# Editing a nanobody against a Deinococcus DinB-like protein

The target, a DinB-like domain-containing protein from Deinococcus: MNLGTTQGLRDGLLEVQETVSDYVRGLSDPQFTAGTAERWSPAHHLDHLYRSNTPVAAALGIRERLPYVAPDQQRRSFGEVQAAYRTRLAAGAQASGRFLPEPANDLGVQLELYRGSLKALHEQMQGWSDDELDARGMPHPALGVLTAREMLYFTIEHNLHHLRGMQARLEQS

The starting binder, a 115-residue nanobody: EVQLVESGGGLVQTGDSLRLSCAASGSTASIDLMAWFRQAPGKQRELVARVHGFDNKYYADFAKVRFTISRDTAKQTVYLQMSSLRPEDTAVYYCAVLEEFELYWGQGTQVTVSS

The predicted pose of the binder on its target:
């Protein structure tokens, strides 16, 4: 899968969406809600993803208002964005503010919110060219200004990171 | 922006019935689902029941027999008929609606069931 193309990005986002959705659908209600604000349940992870995906979709929807990245700004591959994110996590980056989860504690409601956030993102990607994905910038609280493509790379890795968090939580129960 | 107004809570005795209602206003799109949640002191908020569309209903196990959710789409109102109330049903009951992938909450209405 070539994430460096618009179609590869769409395919990657859909694969992540279905992988996370299928995992969550396999959880019982007690498994889904077992946790706290200090030790996140799968519901916390999924709500955090909903809250994280939604602003990305909103930013894609205002393409013509997004600033261009600096001409000399180095473009990062998926692997470079992934490595940058993992470095920030190792340095103690945490969710804060509006990204902190407050889950509904119902699998059906929370999954519908999650899937809706990615549906909105897929819809807003329509009409974006590869050139615009590499030219328009979006701020990231931990990574600085990213191109729209790099933000989508981050979105793929971020969803997988929290999937791993859900899986790790369940292994400890 | 959706705003929710709950009513129908109060103090009742074991075995009584109550009907909660929640009217949604300010909706600019189709409401995808409407739901009731509750939160007892010291516990997490939990689903009571939800309805998708007009008649696609889901109930928590504790609610399946004694509670009925219904929706009046024309009034954008959701109801919770609670029967055979027990002291363990004492909680703040919250209305929730999902519109355009955002979940809106009401302020809650207190239900207190005395023994």
């Amino acid at each position: 899968m070539n994430l460096g193309t618009t179609q590869g990005l769409r395919d990657g986002l859909l694969e992540v969406q279905e992988t996370v959705s299928d995992y969550v659908r396999g959880l019982s209600d007690p498994q889904f809600t077992a946790g706290t604000a200090e030790r996140w349940s799968p519901a916390h992870h999924l709500d955090h993803l909903y809250r994280s995906n939604t602003p990305v979709a909103a930013a894609l929807g205002i393409r013509e208002r997004l600033p261009y990245v600096a001409p000399d700004q180095q473009r990062r591959s998926f692997g470079e964005v992934q490595a940058a994110y993992r470095t920030r996590l190792a340095a103690g980056a945490q969710a804060s503010g509006r990204f902190l989860p407050e889950p509904a504690n119902d699998l059906g409601v929370q999954l519908e919110l999650y899937r809706g956030s990615l549906k909105a993102l897929h819809e807003q990607m329509q009409g974006w060219s590869d050139d615009e994905l590499d030219a328009r910038g979006m701020p990231h609280p931990a990574l600085g200004v990213l191109t729209a493509r790099e933000m989508l790379y981050f979105t793929i890795e971020h969803n997988l990171h929290h999937l791993r968090g859900m899986q790790a939580r369940l292994e400890q129960s | 922006e959706v705003q929710l107004v709950e009513s129908g809570g109060g103090l009742v005795q074991t075995g009584d019935s109550l009907r909660l209602s929640c009217a949604a206003s300010g909706s600019t799109a189709s409401i995808d689902l409407m739901a009731w949640f509750r939160q007892a002191p010291g516990k997490q908020r939990e689903l009571v029941a939800r309805v998708h569309g007009f008649d696609n209903k889901y109930y928590a196990d504790f609610a399946k027999v004694r509670f009925t959710i219904s929706r009046d789409t024309a009034k954008q109102t959701v109801y919770l008929q609670m029967s055979s109330l027990r002291p363990e049903d004492t909680a703040v009951y919250y209305c929730a609606v999902l519109e355009e992938f955002e979940l809106y909450w009401g302020q809650g209405t207190q239900v207190t069931v005395s023994s």

The target site comprises D29, Y50, G108, V109, E112, L113 and G116 in helices, and A104, N105 and D106 in a loop. Numbering runs sequentially along each chain and follows no antibody scheme. All structures and outcomes here are computed predictions, untested by experiment.

Each step edits the baseline, meaning the best design so far, and is compared with it.

## Step 1

How does affinity change with D32H, L33P and R50K?

Prediction: It falls sharply. In the baseline, binder R50 forms a salt bridge with target D106, binder L33 rests on target V109, and binder D32 lies near the like-charged target E112. The variant cannot be placed reliably. Lysine keeps the charge but has less reach than arginine, and proline may distort CDR1.

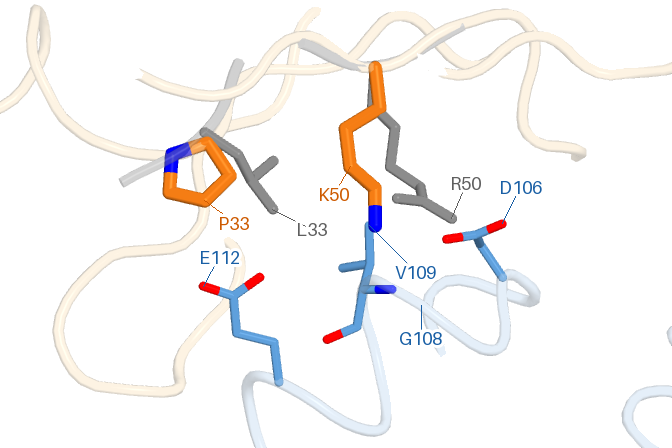
R50K and L33P overlaid on the baseline pose, with old side chains gray, new ones orange and target residues, including D106 and V109, blue. These views use one predicted model apiece and draw its polar contacts as dashes; the discussion ignores those that don't recur across predictions.

## Step 2

Would you expect L98Y, F101H and L103Q to help the binder engage?

Prediction: No, they should hinder it severely. These CDR3 leucines ordinarily flank target L113, while binder F101 lies against target G116 and K119. No dependable pose emerges, but more polar side chains plausibly cover this surface less well.

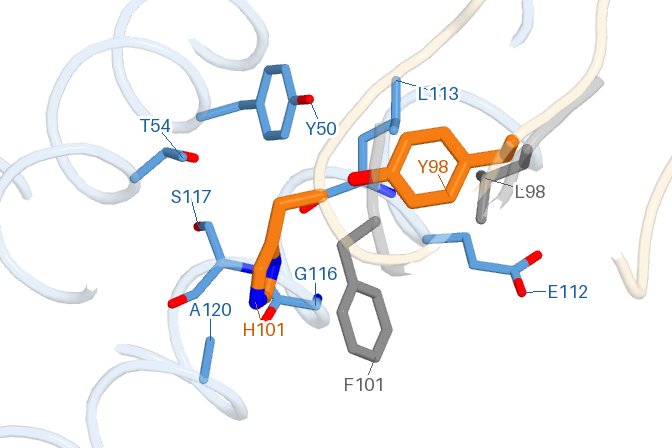
F101H and L98Y laid onto the baseline pose, near target Y50, E112, L113 and G116.

## Step 3

Does the Y58H, L103M variant hold the target more tightly?

Prediction: Seemingly not; its grip loosens. Binder Y58 in CDR2 only grazes target D29 and D106, whereas binder L103 nestles against target V109 and L113. Flexible methionine may fit there less snugly, though the new pose is uncertain and either edit could be responsible.

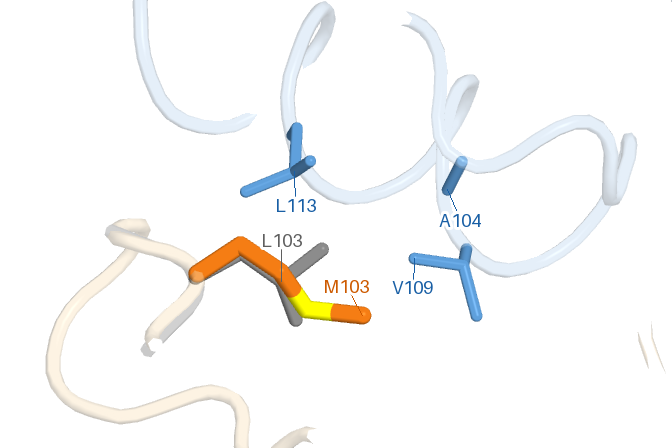
L103M beside target A104, V109 and L113.

## Step 4

If we make F101N and E102Q, do we lose affinity?

Prediction: No, we gain it, and this variant becomes the baseline. Binder N101 keeps the backbone hydrogen bond to target Y50 and the contact with target G116, but leaves target K119. Binder Q102, like the glutamate before it, just brushes target Y50 and L113. Elsewhere, binder Y58 gains a hydrogen bond to target D29. Shedding a negative charge may suit this acidic site, but neither edit is tested alone.

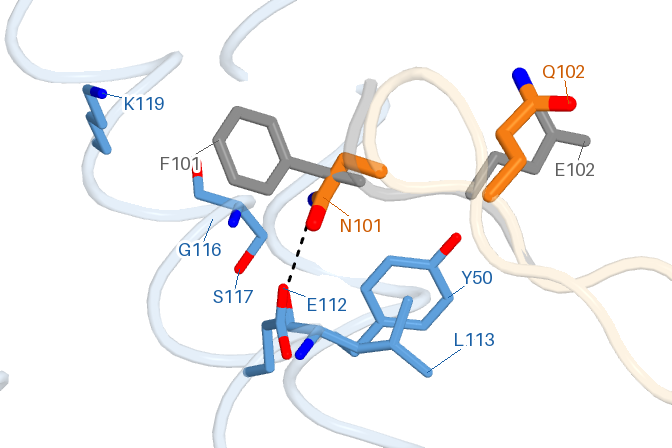
F101N and E102Q with target Y50, L113, G116 and K119.

## Step 5

What is the net effect of D32L, L33M and R50P on binding?

Prediction: A large net loss. Binder D32 has little contact with target E112 to give up, but binder L33 and R50 sit against target V109 and D106, respectively. The variant finds no convincing pose. Proline cannot replace arginine's salt bridge and may also disturb the strand.

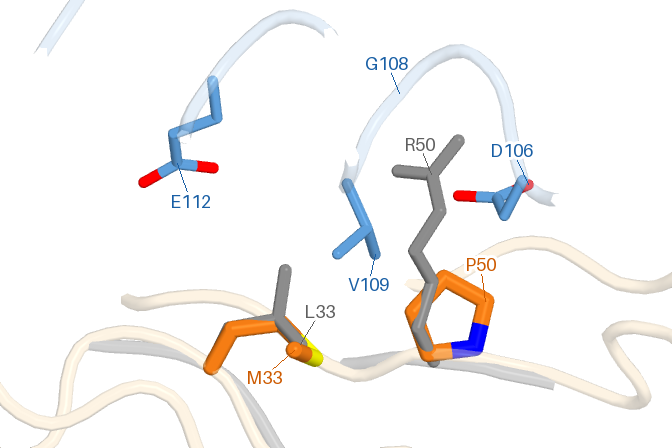
L33M and R50P superimposed on the baseline pose, near target D106, V109 and E112.

## Step 6

What happens to affinity with I31P, F54E and E99L?

Prediction: It rises, and all three edits join the baseline. None of these positions, one in each CDR, touches the target steadily before or after. Binder H52 gains a hydrogen bond to target E112, while the backbone of binder R45 loses one to target N105. The loops may settle differently, but direct contacts do not explain the gain.

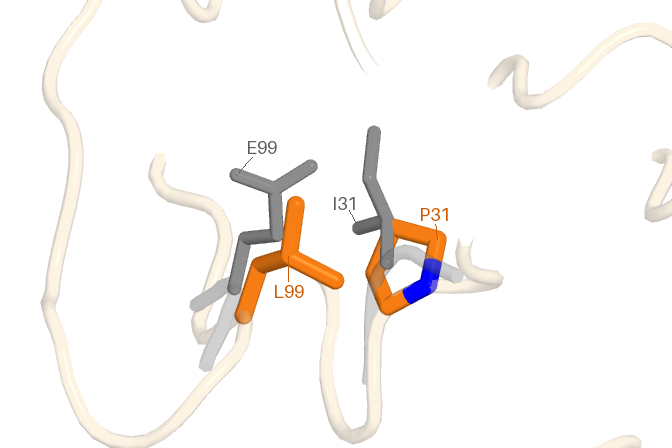
I31P and E99L, with no target residue near enough to draw.

## Step 7

Should L33V, R50L and L98H help the binder engage?

Prediction: No, they should greatly hinder it. Leucine cannot reproduce the salt bridge from binder R50 to target D106. The other edits replace leucines lying on target V109, E112 and L113 with a shorter side chain and a polar ring. With no trustworthy pose, poorer packing remains an inference.

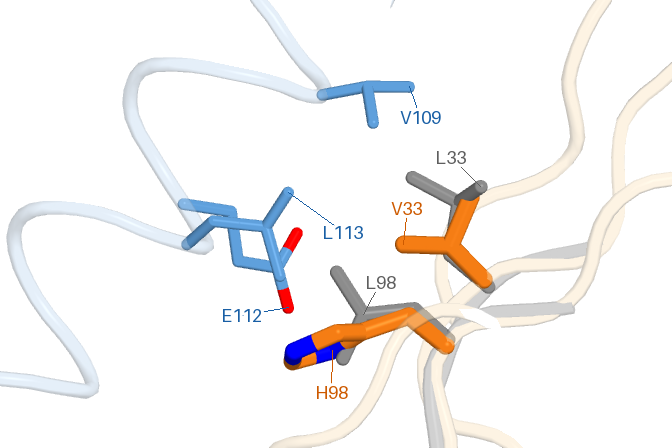
L98H and L33V laid onto the baseline pose, beside target V109, E112 and L113.

## Step 8

Does the N101F, Q102I, L103V variant grip more tightly?

Prediction: Seemingly not; its grip loosens greatly. In this baseline, binder N101 hydrogen-bonds to the backbone of target G116, which a phenylalanine side chain cannot do. Valine at binder 103 may fall short of target V109 and L113, while binder Q102 has only glancing contacts to lose. The variant's placement is unresolved.

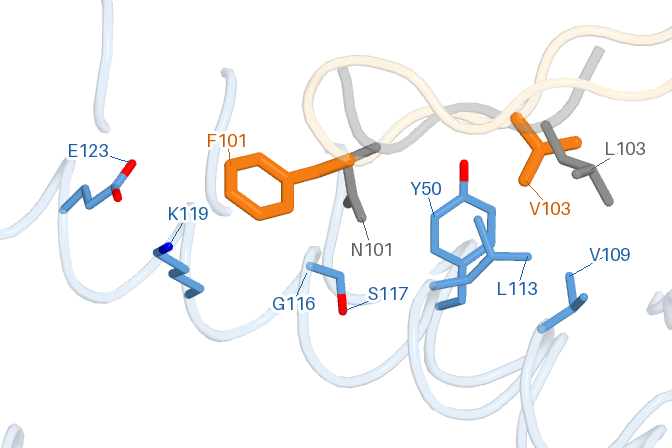
N101F and L103V with target Y50, V109, L113 and G116.

## Step 9

If we make L33M and L103W, do we lose affinity?

Prediction: Yes, it falls steeply. Both binder leucines touch target V109, and binder L103 also meets target L113. The replacements are hydrophobic too, yet yield no reliable pose, suggesting that shape matters here. Tryptophan may simply be too bulky.

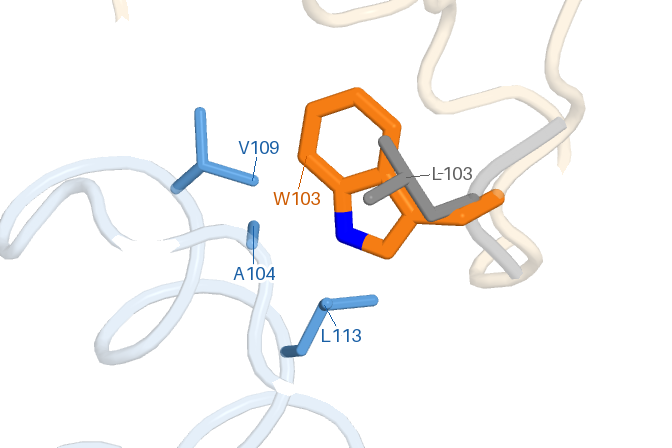
L103W overlaid on the baseline pose, near target A104, V109 and L113.

## Step 10

What is the net effect of R50P and L103A?

Prediction: A heavy loss in binding. Proline removes the charge that pairs with target D106, and alanine removes most of the side chain covering target V109 and L113. No clear pose remains, perhaps because separate anchors weaken together.

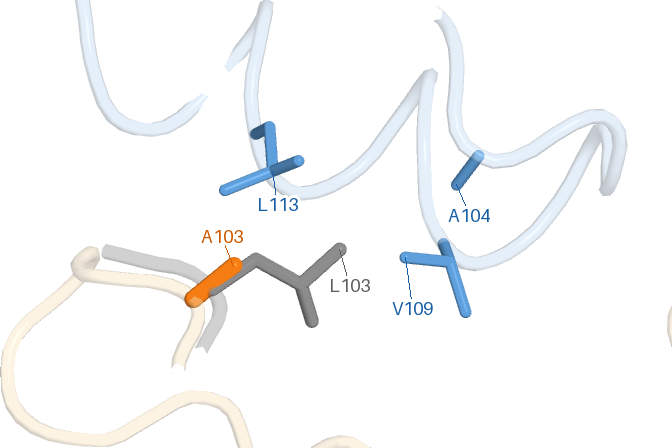
L103A set onto the baseline pose, beside target A104, V109 and L113.

## Step 11

How does affinity respond to Y58R and L98Q?

Prediction: It drops sharply. In the baseline, binder Y58 hydrogen-bonds to target D29, and binder L98 lies against target E112 and L113. Arginine could in principle pair with aspartate, but no dependable pose supports that. Polar glutamine is probably a poor partner for target L113.

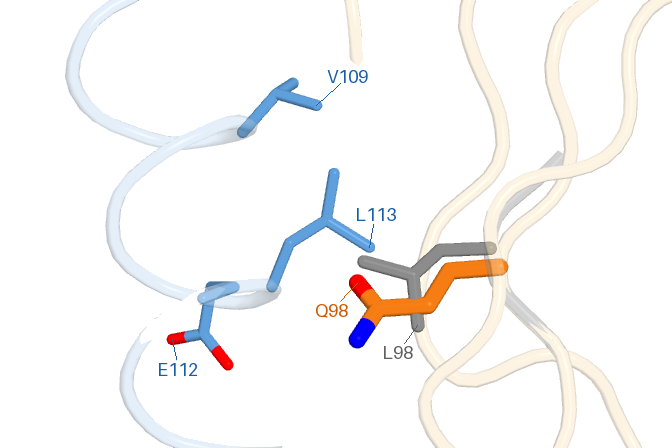
L98Q with target V109, E112 and L113.

## Step 12

Would you expect R50L, N101Q and L103I to aid engagement?

Prediction: No, they should impair it badly. Leucine offers target D106 no opposite charge. The other edits are conservative, but longer glutamine may misalign the hydrogen bond to target G116, and isoleucine may fit target V109 and L113 differently. The pose is too uncertain to tell.

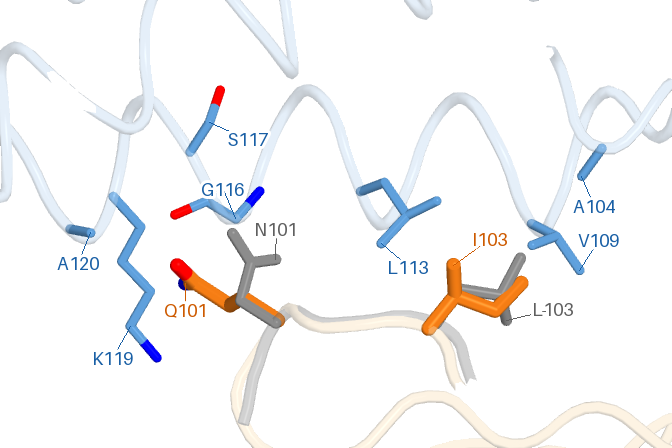
N101Q and L103I laid onto the baseline pose, near target V109, L113 and G116.

## Step 13

Does the L33K, L98H, N101Y variant hold on more firmly?

Prediction: Seemingly not; its hold is far weaker. Charged and polar groups replace the leucines covering target V109 and L113, and a large ring replaces the asparagine at target G116. Burying those polar groups could be costly, although no settled pose shows where they go.

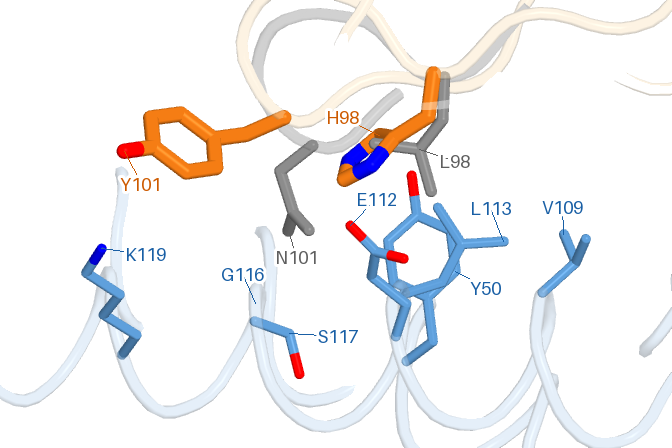
N101Y and L98H superimposed on the baseline pose, near target Y50, L113 and G116.

## Step 14

Do L33V and L103H cost us affinity?

Prediction: Yes, a great deal. Both baseline leucines meet target V109. Valine is shorter and histidine is flat and more polar, so that hydrophobic spot may lose cover from both CDR1 and CDR3. The variant cannot be positioned with confidence.

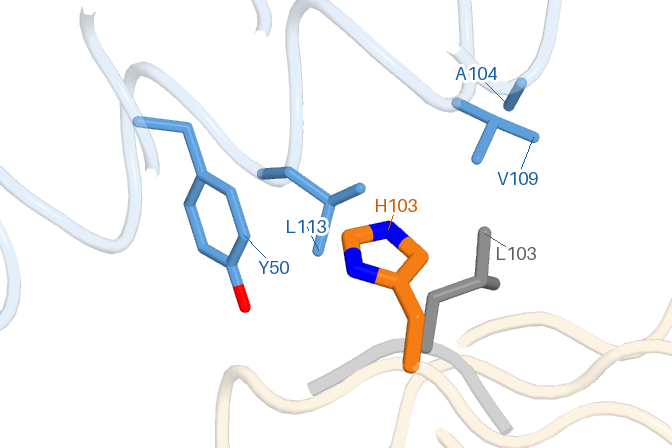
L103H overlaid on the baseline pose, near target A104, V109 and L113.

## Step 15

What is the net effect of altering the baseline with L33V and L98T?

Prediction: A large net loss in binding. Binder position 33 trades its contact with target V109 for one with target E112. Binder T98 still meets target E112 and L113, though its hydroxyl may suit the leucine poorly. New contacts, from binder F37 to target V109 and from binder R50 to target G108, apparently do not compensate.

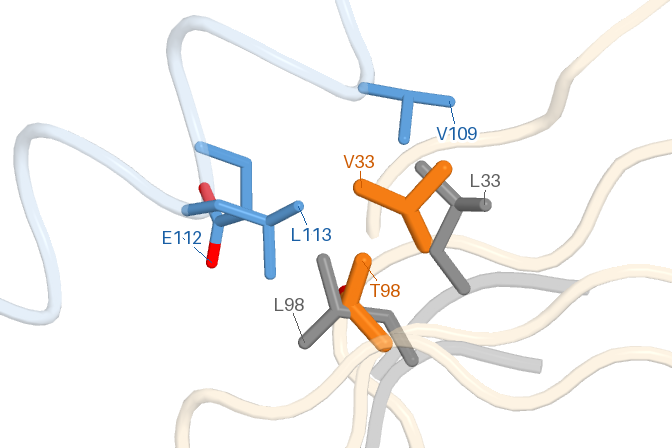
L98T and L33V with target V109, E112 and L113.

## Step 16

How does affinity change with D32R, L33I and L98V?

Prediction: It rises, making this variant the baseline. Binder R32 turns a like-charge encounter with target E112 into packing and a salt bridge. Binder I33 keeps target V109 and adds target E112, while binder V98 leaves that glutamate but stays on target L113. Binder F37 also reaches target V109. The charge reversal is a plausible cause, though it is never isolated. Unlike step 15, this variant also preserves side-chain size at 33 and keeps 98 nonpolar.

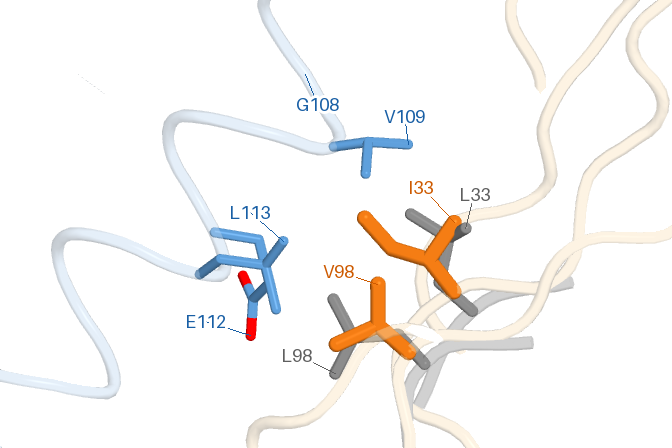
L98V and L33I with target G108, V109, E112 and L113.

## Step 17

Should N101L, Q102R and L103A help engagement?

Prediction: No, they should hinder it greatly. Binder L101 retains its backbone hydrogen bond to target Y50 and still touches target G116, but loses the hydrogen bond to that glycine's backbone. Binder R102 remains peripheral. Binder A103 leaves target V109 and scarcely reaches target L113. The missing bond and thinner packing may both contribute.

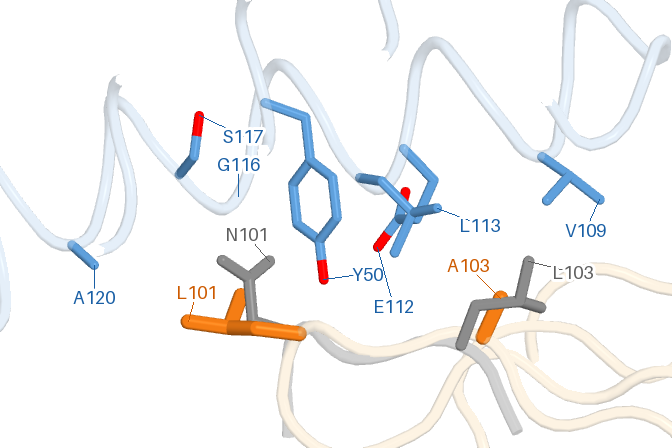
N101L and L103A with target Y50, V109, L113 and G116.

## Step 18

Does the R50M, Y58H, N101T variant hold the target more tightly?

Prediction: Seemingly not; its grip slackens severely. The replaced residues make polar links to target D106, D29 and G116, respectively. Methionine cannot form the salt bridge, and histidine and threonine may not reproduce the hydrogen bonds. No reliable pose helps separate these effects.

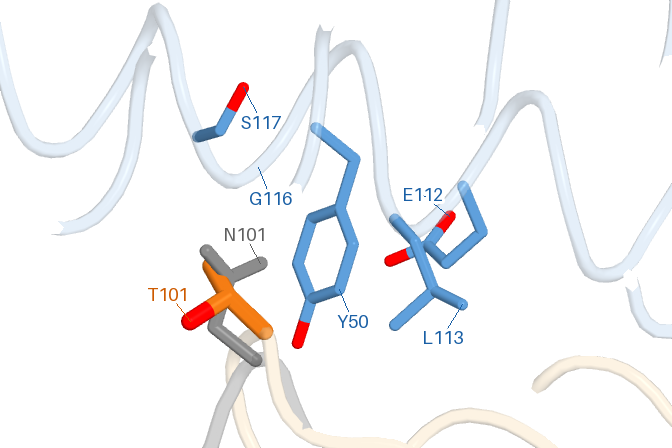
N101T laid onto the baseline pose, near target Y50, L113 and G116.

## Which design comes out best?

The best design is the one from step 16: EVQLVESGGGLVQTGDSLRLSCAASGSTASPRIMAWFRQAPGKQRELVARVHGEDNKYYADFAKVRFTISRDTAKQTVYLQMSSLRPEDTAVYYCAVVLENQLYWGQGTQVTVSS

It carries I31P, D32R, L33I, F54E, L98V, E99L, F101N and E102Q. It is predicted to bind far better than the starting design, and its interface is modelled with confidence.

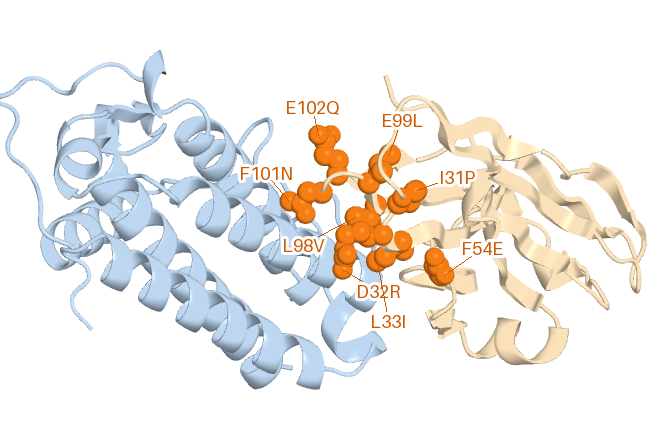
The final complex, with the target pale blue, the binder pale orange and side chains that differ from the start as orange spheres.

## What does this target want from a binder?

The predictions favor a closely fitted aliphatic cover over target V109 and L113: isoleucine or leucine at binder 33, valine or leucine at 98, and leucine at 103. Framework residues extend this surface, with binder F37, L47 and W105 together covering target A104, D106 and V109.

Around that core, they favor partners for the target's acids. Binder R50 and R32 pair with target D106 and E112, while binder H52 and Y58 hydrogen-bond to target E112 and D29. At binder 101, asparagine reaches the backbone of target G116, and its own backbone bonds to target Y50.

Because edits always come in groups, these preferences are inferences. Still, every variant that replaces binder R50 or L103 is predicted to bind worse, even when the swap is conservative. The predictions favor leaving those two alone, avoiding polar or aromatic side chains at binder 33, 98 and 103, and keeping negative charge away from target E112.